The target was an OST-HTH/LOTUS domain-containing protein from Pseudomonadota, possibly a single domain of it: MAIANLPDLREILTLAIEEKARDHGWAALGGVGAYISKNHASFDARNYGFTKLGPLVRAQNTIVIKEIPDGEITHIHVRLSNA

The starting design was a 94-residue minibinder: MSKEAKKLRKLLKKLIKIYKEEGFEDNNPLKVAEKYGPEMIKLSKEMLKLAKKIKKSGKMSKEEKKIVKYSKSLIRRIKEILSELFPDIKININ

A model of the two together, with the target as the first chain:
């Protein structure tokens, strides 16, 4: 089912990544998610066909992912592919 | 491994569970913070106190160094997320 009036997903993600980016354009996924939650209270990955933000971001061909292992945690970082 | 380091490892496992299994990084951070934020802050503060005691007690083993490193790294990431949501959060990671 097509959902008219959904906010532009690429616009939301680009702004969040740019705002949270640090070293060479990389942003921690948790910070991106927090920024989106704060600034787009109605945002829900399910409206775009994903159960979580991680899979949603992994599906975007404009976003590069870097996984940084740190013991039992793997920290996920994201960057805009043309940044 | 010291008594303090064993306790720190137990608390680290608890904090990892909240971070990963409740989806703090990639689910809905605001929802997780509303439910688990006070617990994450309490755990973080206790873990930092234990890390200080371990450092003051003398030379750390390789295992103790890793547990302290991973604890601080995770707490730093949690602080970054919570600070975005609630700017007045105070967790001192010295």
């Amino acid at each position: 089912m097509a959902i008219a009036n959904l906010p532009d997903l690429r616009e939301i993600l680009t702004l969040a990544i740019e705002e949270k980016a640090r070293d060479h354009g990389w942003a921690a996924l948790g910070g991106v998610g927090a920024y989106i939650s704060k600034n787009h209270a109605s945002f829900d990955a399910r409206n775009y066909g994903f159960t979580k933000l991680g899979p949603l971001v992994r599906a975007q061909n404009t976003i590069v992912i870097k996984e940084i292992p740190d013991g039992e945690i793997t920290h996920i970082h994201v960057r805009l592919s043309n940044a | 491994m010291s008594k303090e380091a064993k306790k720190l490892r137990k608390l680290l496992k608890k904090l990892i569970k909240i971070y990963k299994e409740e989806g703090f990084e990639d689910n809905n951070p605001l929802k997780v913070a509303e439910k688990y934020g006070p617990e994450m802050i309490k755990l973080s503060k206790e873990m930092l106190k234990l890390a200080k005691k371990i450092k003051k007690s003398g030379k750390m083993s390789k295992e103790e160094k890793k547990i302290v490193k991973y604890s601080k790294s995770l707490i730093r990431r949690i602080k970054e997320i919570l600070s975005e949501l609630f700017p007045d959060i105070k967790i001192n990671i010295n």

The site had two main parts: a helical surface built around the target's small Gly30, Gly33 and Ala34, and a stretch of strands and loop from Asp70 to His77. The binder laid its third helix across both and rested its first helix against target Glu72 and Ile73. The loop after that first helix reached the backbone of target Leu53 and Ile76. Nothing here was measured experimentally; the structures and binding effects were all computational predictions.

The first design, R77Y/S83E, raised predicted affinity sharply and became the parent sequence. On the binder's third helix, Arg77 had lain against target Ala28 and His75 and hydrogen-bonded to target His77. Tyrosine kept all of that and also packed against His77, as suits a flat ring among histidines. Binder Glu80 gained a salt bridge to target Lys20, while position 83 made no lasting contact in either form. The tyrosine was the likelier contributor, though the two changes were not separated.

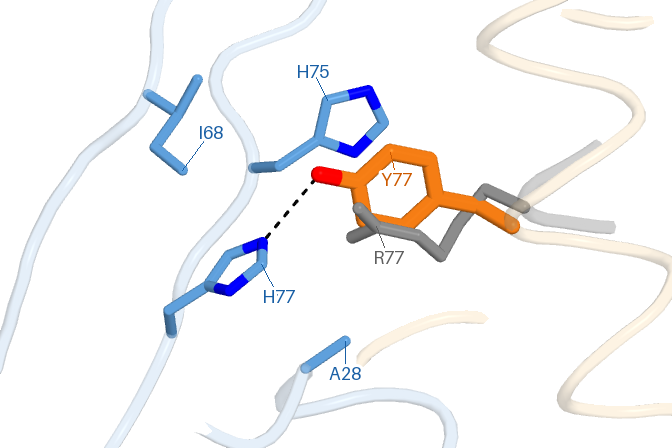
R77Y is shown with the old side chain in gray, the new one in orange, and target Ala28, Ile68, His75 and His77 in blue. Only one of the repeated predictions is pictured each time, with dashes for its possible hydrogen bonds; the text goes by what most predictions agree on, which may be fewer bonds.

Y77Q scored far below the new parent sequence. Glutamine only grazed target Ala28, Gly30, Gly31 and His75, and both the packing and the hydrogen bond with target His77 disappeared. An amide can form hydrogen bonds, but it probably lacked the reach and broad face needed here.

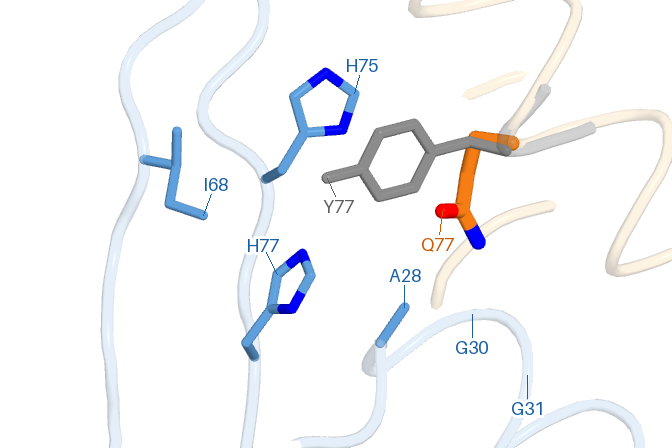
Y77Q is shown among target Ala28, Gly30, Gly31, His75 and His77.

With E80W, one turn along the same helix, predicted affinity fell steeply. Glutamate had touched target Gly31 and paired its charge with target Lys20. Tryptophan lay against target Ala28 and Gly31 but could not make the salt bridge, and binder Tyr77 lost its hold on target His77. The bulky ring may have crowded its neighbor as well as removing a useful charge.

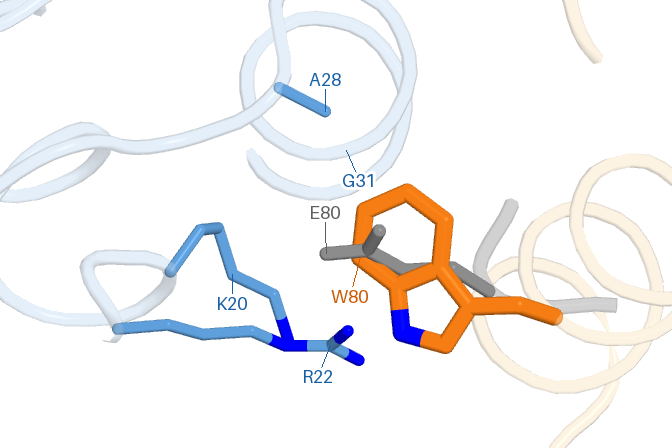
E80W appears beside target Lys20, Arg22, Ala28 and Gly31.

I78V scored above the parent sequence and was carried forward. Neither isoleucine nor the smaller valine made sustained contact with the target from this third-helix position. Elsewhere, the binder actually gave up some contacts with target Glu72 and Ile73. A subtle adjustment in helix packing was possible, but the contacts did not explain the gain.

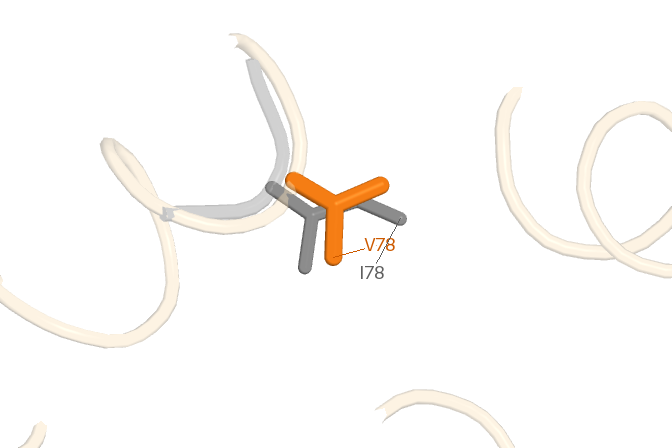
I78V is shown with no target residue near enough to draw.

The E22D design was expected to be a much weaker binder. This change shortened an acidic side chain in the first helix that did not engage the target before or after. Binder Glu80 slipped off target Gly31, which hardly accounted for so large a drop. Aspartate is less favorable in helices than glutamate, so the cost may have arisen within the binder.

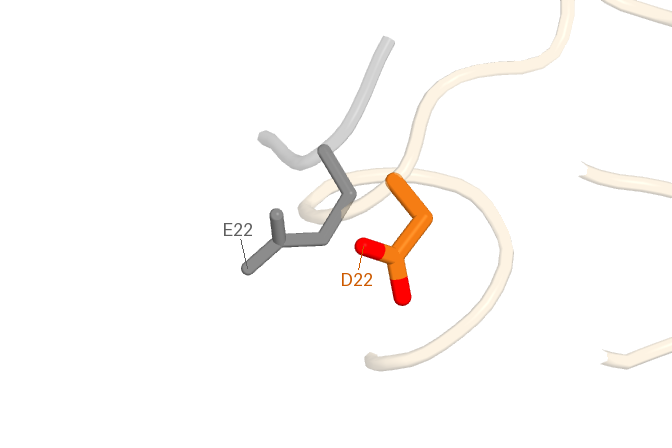
E22D is shown with no target residue in drawing range.

Y70R/L85H changed two widely spaced positions on the third helix, and predicted affinity dropped a long way. Binder Tyr70 had rested on target Asp70 and Gly71, whereas arginine formed salt bridges with Asp70 and Glu72. Binder Leu85 had packed against target Ala34, which histidine merely brushed. The hydrogen bonds from binder Ser73 to target Asp70 and from binder Asp26 to target Leu53 also vanished. The new charge pairs apparently did not make up for these losses, though neither change could be blamed alone.

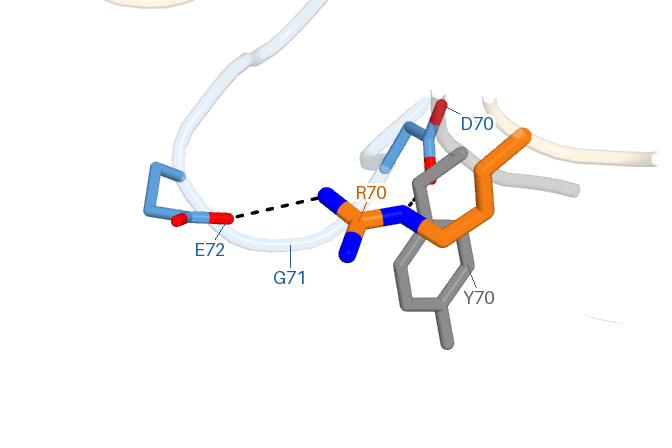
Y70R is drawn with target Asp70, Gly71 and Glu72.

Y77Q came up again, now alongside Val78, and scored far below the parent sequence. Glutamine made only glancing contact with target Ala28 and His75 and again lost target His77. Binder Glu80 also lost its salt bridge to target Lys20. The same result in two backgrounds strengthened the case for tyrosine over glutamine.

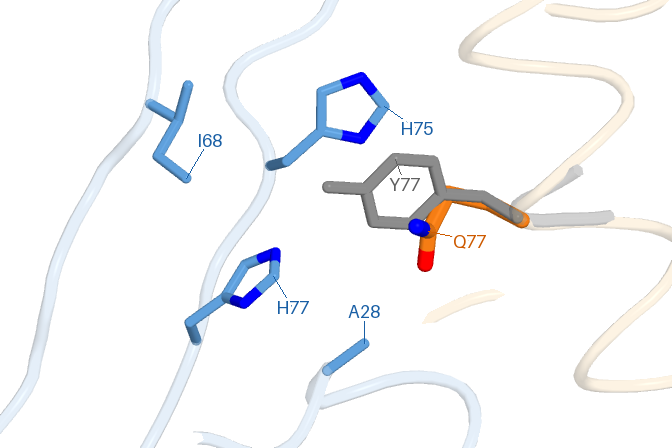
Y77Q is shown with target Ala28, Ile68, His75 and His77.

Predicted affinity fell with P29F/P87K. In the second helix, binder Pro29 had lightly touched target Gly33, Ala34 and Ser37, and phenylalanine packed more fully against Gly30, Gly33 and Ala34. In the binder's tail, lysine lost the faint contact that Pro87 had made with target Lys38. Binder Glu25 also lost its hydrogen bond to the backbone of target Ile76. Either change could have been responsible, but the added packing brought no net benefit.

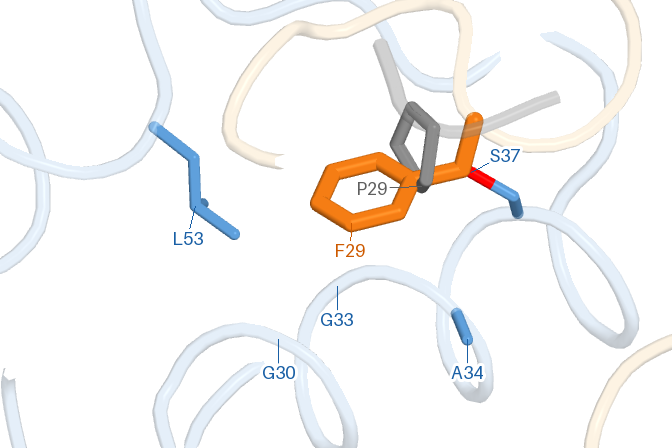
P29F appears with target Gly30, Gly33, Ala34, Ser37 and Leu53.

D26P, in the loop after the first helix, was expected to bind far more weakly. Asp26 had leaned on target Lys52 while its backbone hydrogen-bonded to the backbones of target Leu53 and Gly54. Proline retained only a slight touch on Leu53, and neighboring binder Glu25 lost its bond to target Ile76. Proline has no backbone NH to donate and restricts the chain's shape, either of which could have spoiled this pairing.

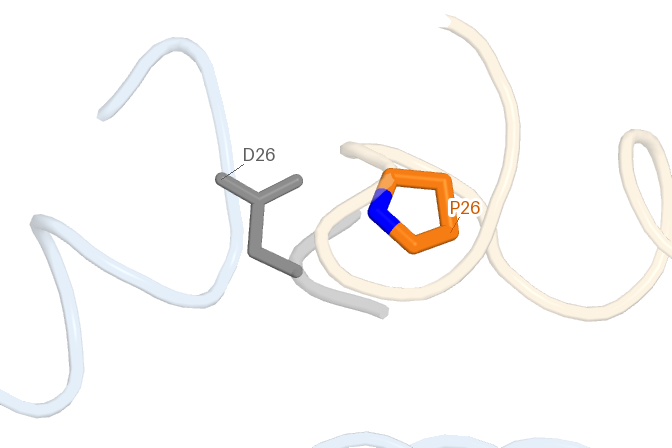
D26P is shown with the old binder laid onto the new pose and no target residue close enough to draw.

The D26P/Y70F design scored far below the parent sequence, and the binder shifted on the target. Pro26 had no persistent contact at all. Phenylalanine, lacking the tyrosine hydroxyl, stayed on target Asp70 but traded Gly71 for Ile73. Since D26P alone had already caused a large fall, this result said little about Y70F.

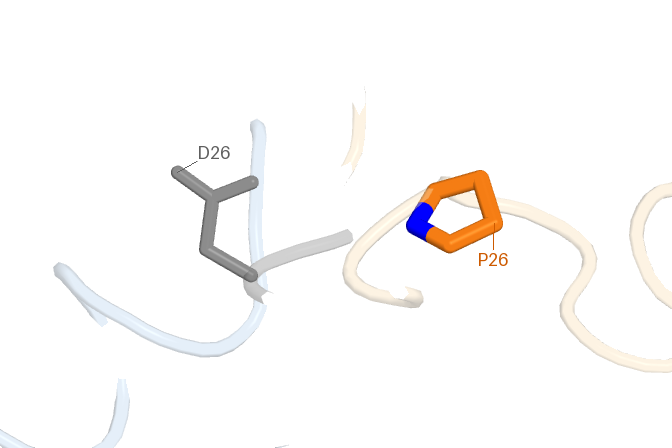
D26P is shown with the old binder overlaid on this design's pose and no target residue within drawing range.

With N27D, predicted affinity rose, and the change joined the parent sequence. Asparagine and aspartate both lay against target Lys52 from this loop position, and binder Pro29 now settled onto target Ala34. The two side chains are nearly the same size, so attraction between the new negative charge and the lysine was a plausible explanation, although Asp27 itself showed no salt bridge.

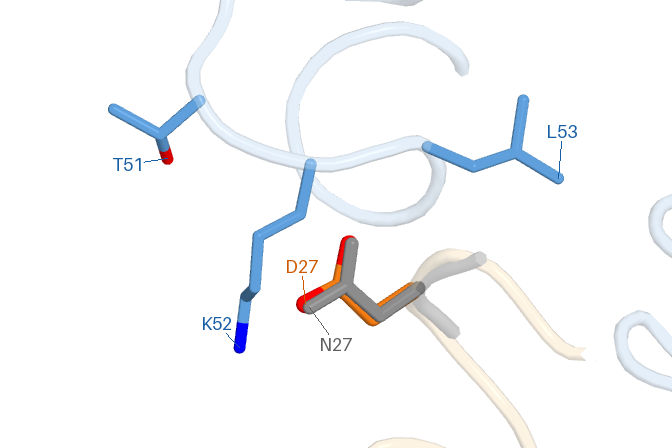
N27D is drawn beside target Thr51, Lys52 and Leu53.

E25N/Y77F lowered predicted affinity greatly. Binder Glu25 had packed against target Ile76 and hydrogen-bonded to its backbone, while the shorter asparagine only skimmed target Leu29 and Gly30. Phenylalanine preserved the ring's packing with target Ala28, His75 and His77 but lost the hydrogen bond to His77. Each change removed a polar contact, so their shares of the loss remained unknown.

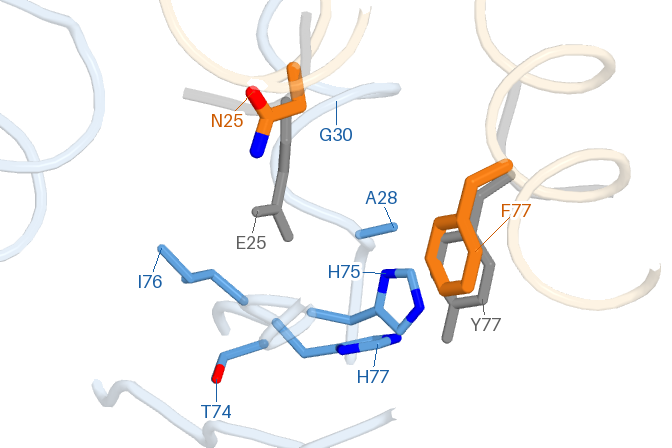
Y77F and E25N are shown with target Ala28, Gly30, Thr74, His75, Ile76 and His77.

L85F scored about level with the parent sequence and was not kept. Phenylalanine covered target Ala34, as leucine had, and extended to Ser37. Meanwhile, binder Glu84 lost its packing against target Lys20 and Tyr35. The larger ring seemed to fit, with its added contact perhaps offset by the loss next door.

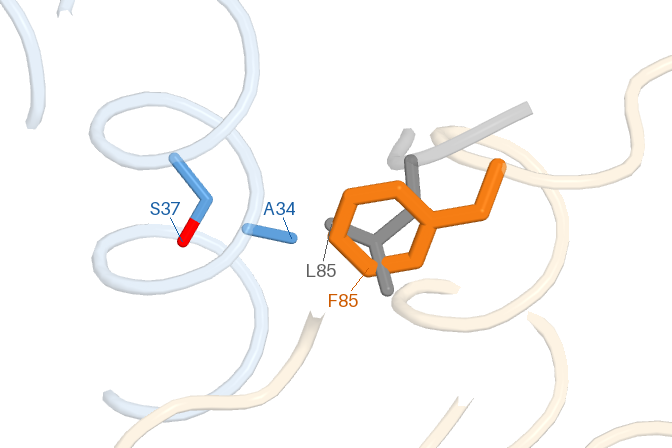
L85F appears next to target Ala34 and Ser37.

P29L was expected to make a much weaker binder. Leucine lay against target Gly33 and Ala34 just as proline had, but polar contacts changed elsewhere. Binder Tyr19 lost a hydrogen bond to target His75, binder Asp26 lost a salt bridge to target Lys52, and binder Lys20 switched from the backbone of target Thr74 to that of Glu72. Proline's rigidity may have helped position the preceding loop, which would also fit the fall with P29F/P87K.

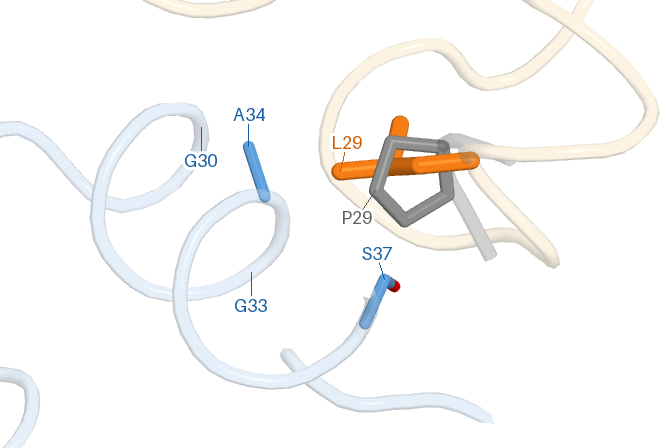
P29L is shown with target Gly30, Gly33, Ala34 and Ser37.

Predicted affinity was essentially unchanged by D26E/L30R, so the parent sequence stayed. Glutamate kept the backbone hydrogen bonds to target Leu53 and Gly54, giving up the salt bridge with Lys52 and touching Ile76 instead. On the second helix, arginine hydrogen-bonded to the backbone of target Ser37, a residue that leucine had scarcely reached. The effects may have cancelled, but the contrast with D26P suggested that backbone pairing mattered more than the exact side chain at position 26.

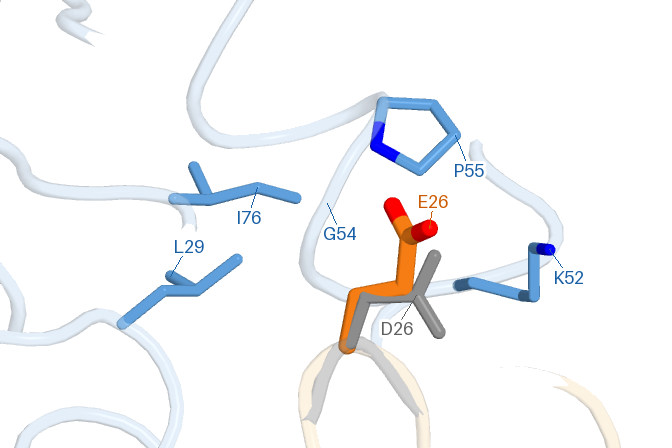
D26E is drawn with target Leu29, Lys52, Gly54, Pro55 and Ile76.

D27L scored below the parent sequence. Where aspartate had packed against target Lys52, leucine made only marginal contact with Thr51 and Lys52. The first helix also lost its hydrogen bonds to target Thr74 and His75. A branched, nonpolar side chain probably offered the lysine less than an acid did.

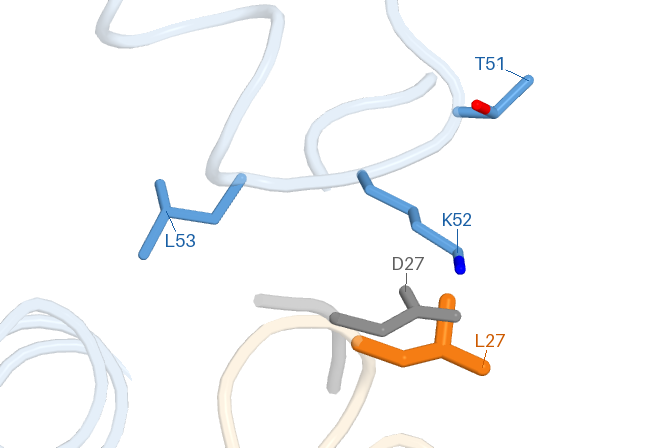
D27L appears beside target Thr51, Lys52 and Leu53.

The D27W/L30S design was expected to bind about as well as the parent sequence and was not adopted. Tryptophan maintained the packing against target Lys52, and serine, like leucine before it, hardly met target Ser37. A negative charge at position 27 was therefore not essential in this pairing. A broad aromatic ring may have been another way to accommodate the lysine, although a contribution from L30S could not be excluded.

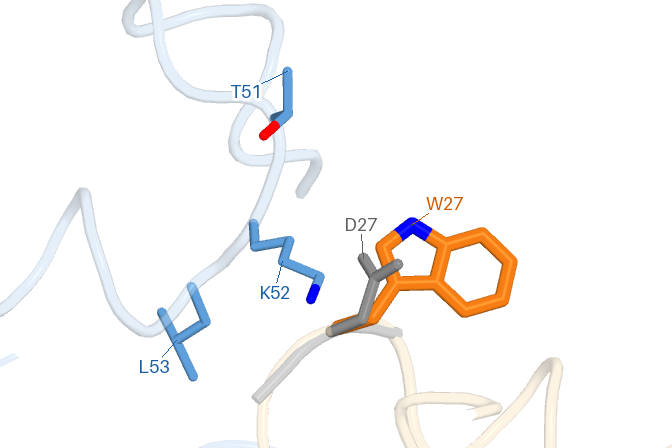
D27W is shown with target Thr51, Lys52 and Leu53.

The best design overall carried N27D/R77Y/I78V/S83E, scored far above the start and had a confidently predicted interface: MSKEAKKLRKLLKKLIKIYKEEGFEDDNPLKVAEKYGPEMIKLSKEMLKLAKKIKKSGKMSKEEKKIVKYSKSLIRYVKEILEELFPDIKININ

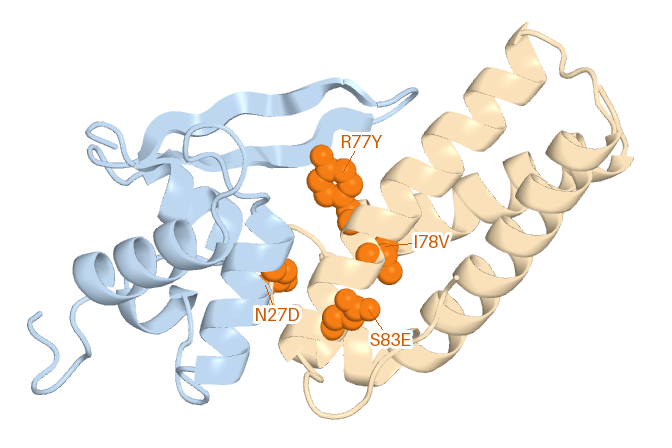
The whole final complex is shown with the target in pale blue, the binder in pale orange and the side chains that differ from the start as orange spheres.

For a binder to this target, the predictions favored tyrosine at position 77, with its ring against target Ala28, His75 and His77 and a hydrogen bond to the last of these. Along the same helix, they favored glutamate at 80 facing target Lys20, and either leucine or phenylalanine at 85 over target Ala34. Binder Ile16, Tyr19, Lys20, Tyr70 and Ser73 lined the target's strand region, and binder Ile81 and Glu84 met its helical surface, although none of these was changed on its own.

In and beside the binder's loop, the predictions favored glutamate at 25 reaching the backbone of target Ile76, a residue at 26 able to pair its backbone with target Leu53 and Gly54, aspartate at 27 beside target Lys52, and proline at 29. Away from the interface, they preferred valine to isoleucine at 78 and glutamate to aspartate at 22. They argued against glutamine at 77, tryptophan at 80, proline at 26 and leucine at 27 or 29. Extra bulk or new salt bridges generally brought no predicted gain when existing hydrogen bonds were lost along the way.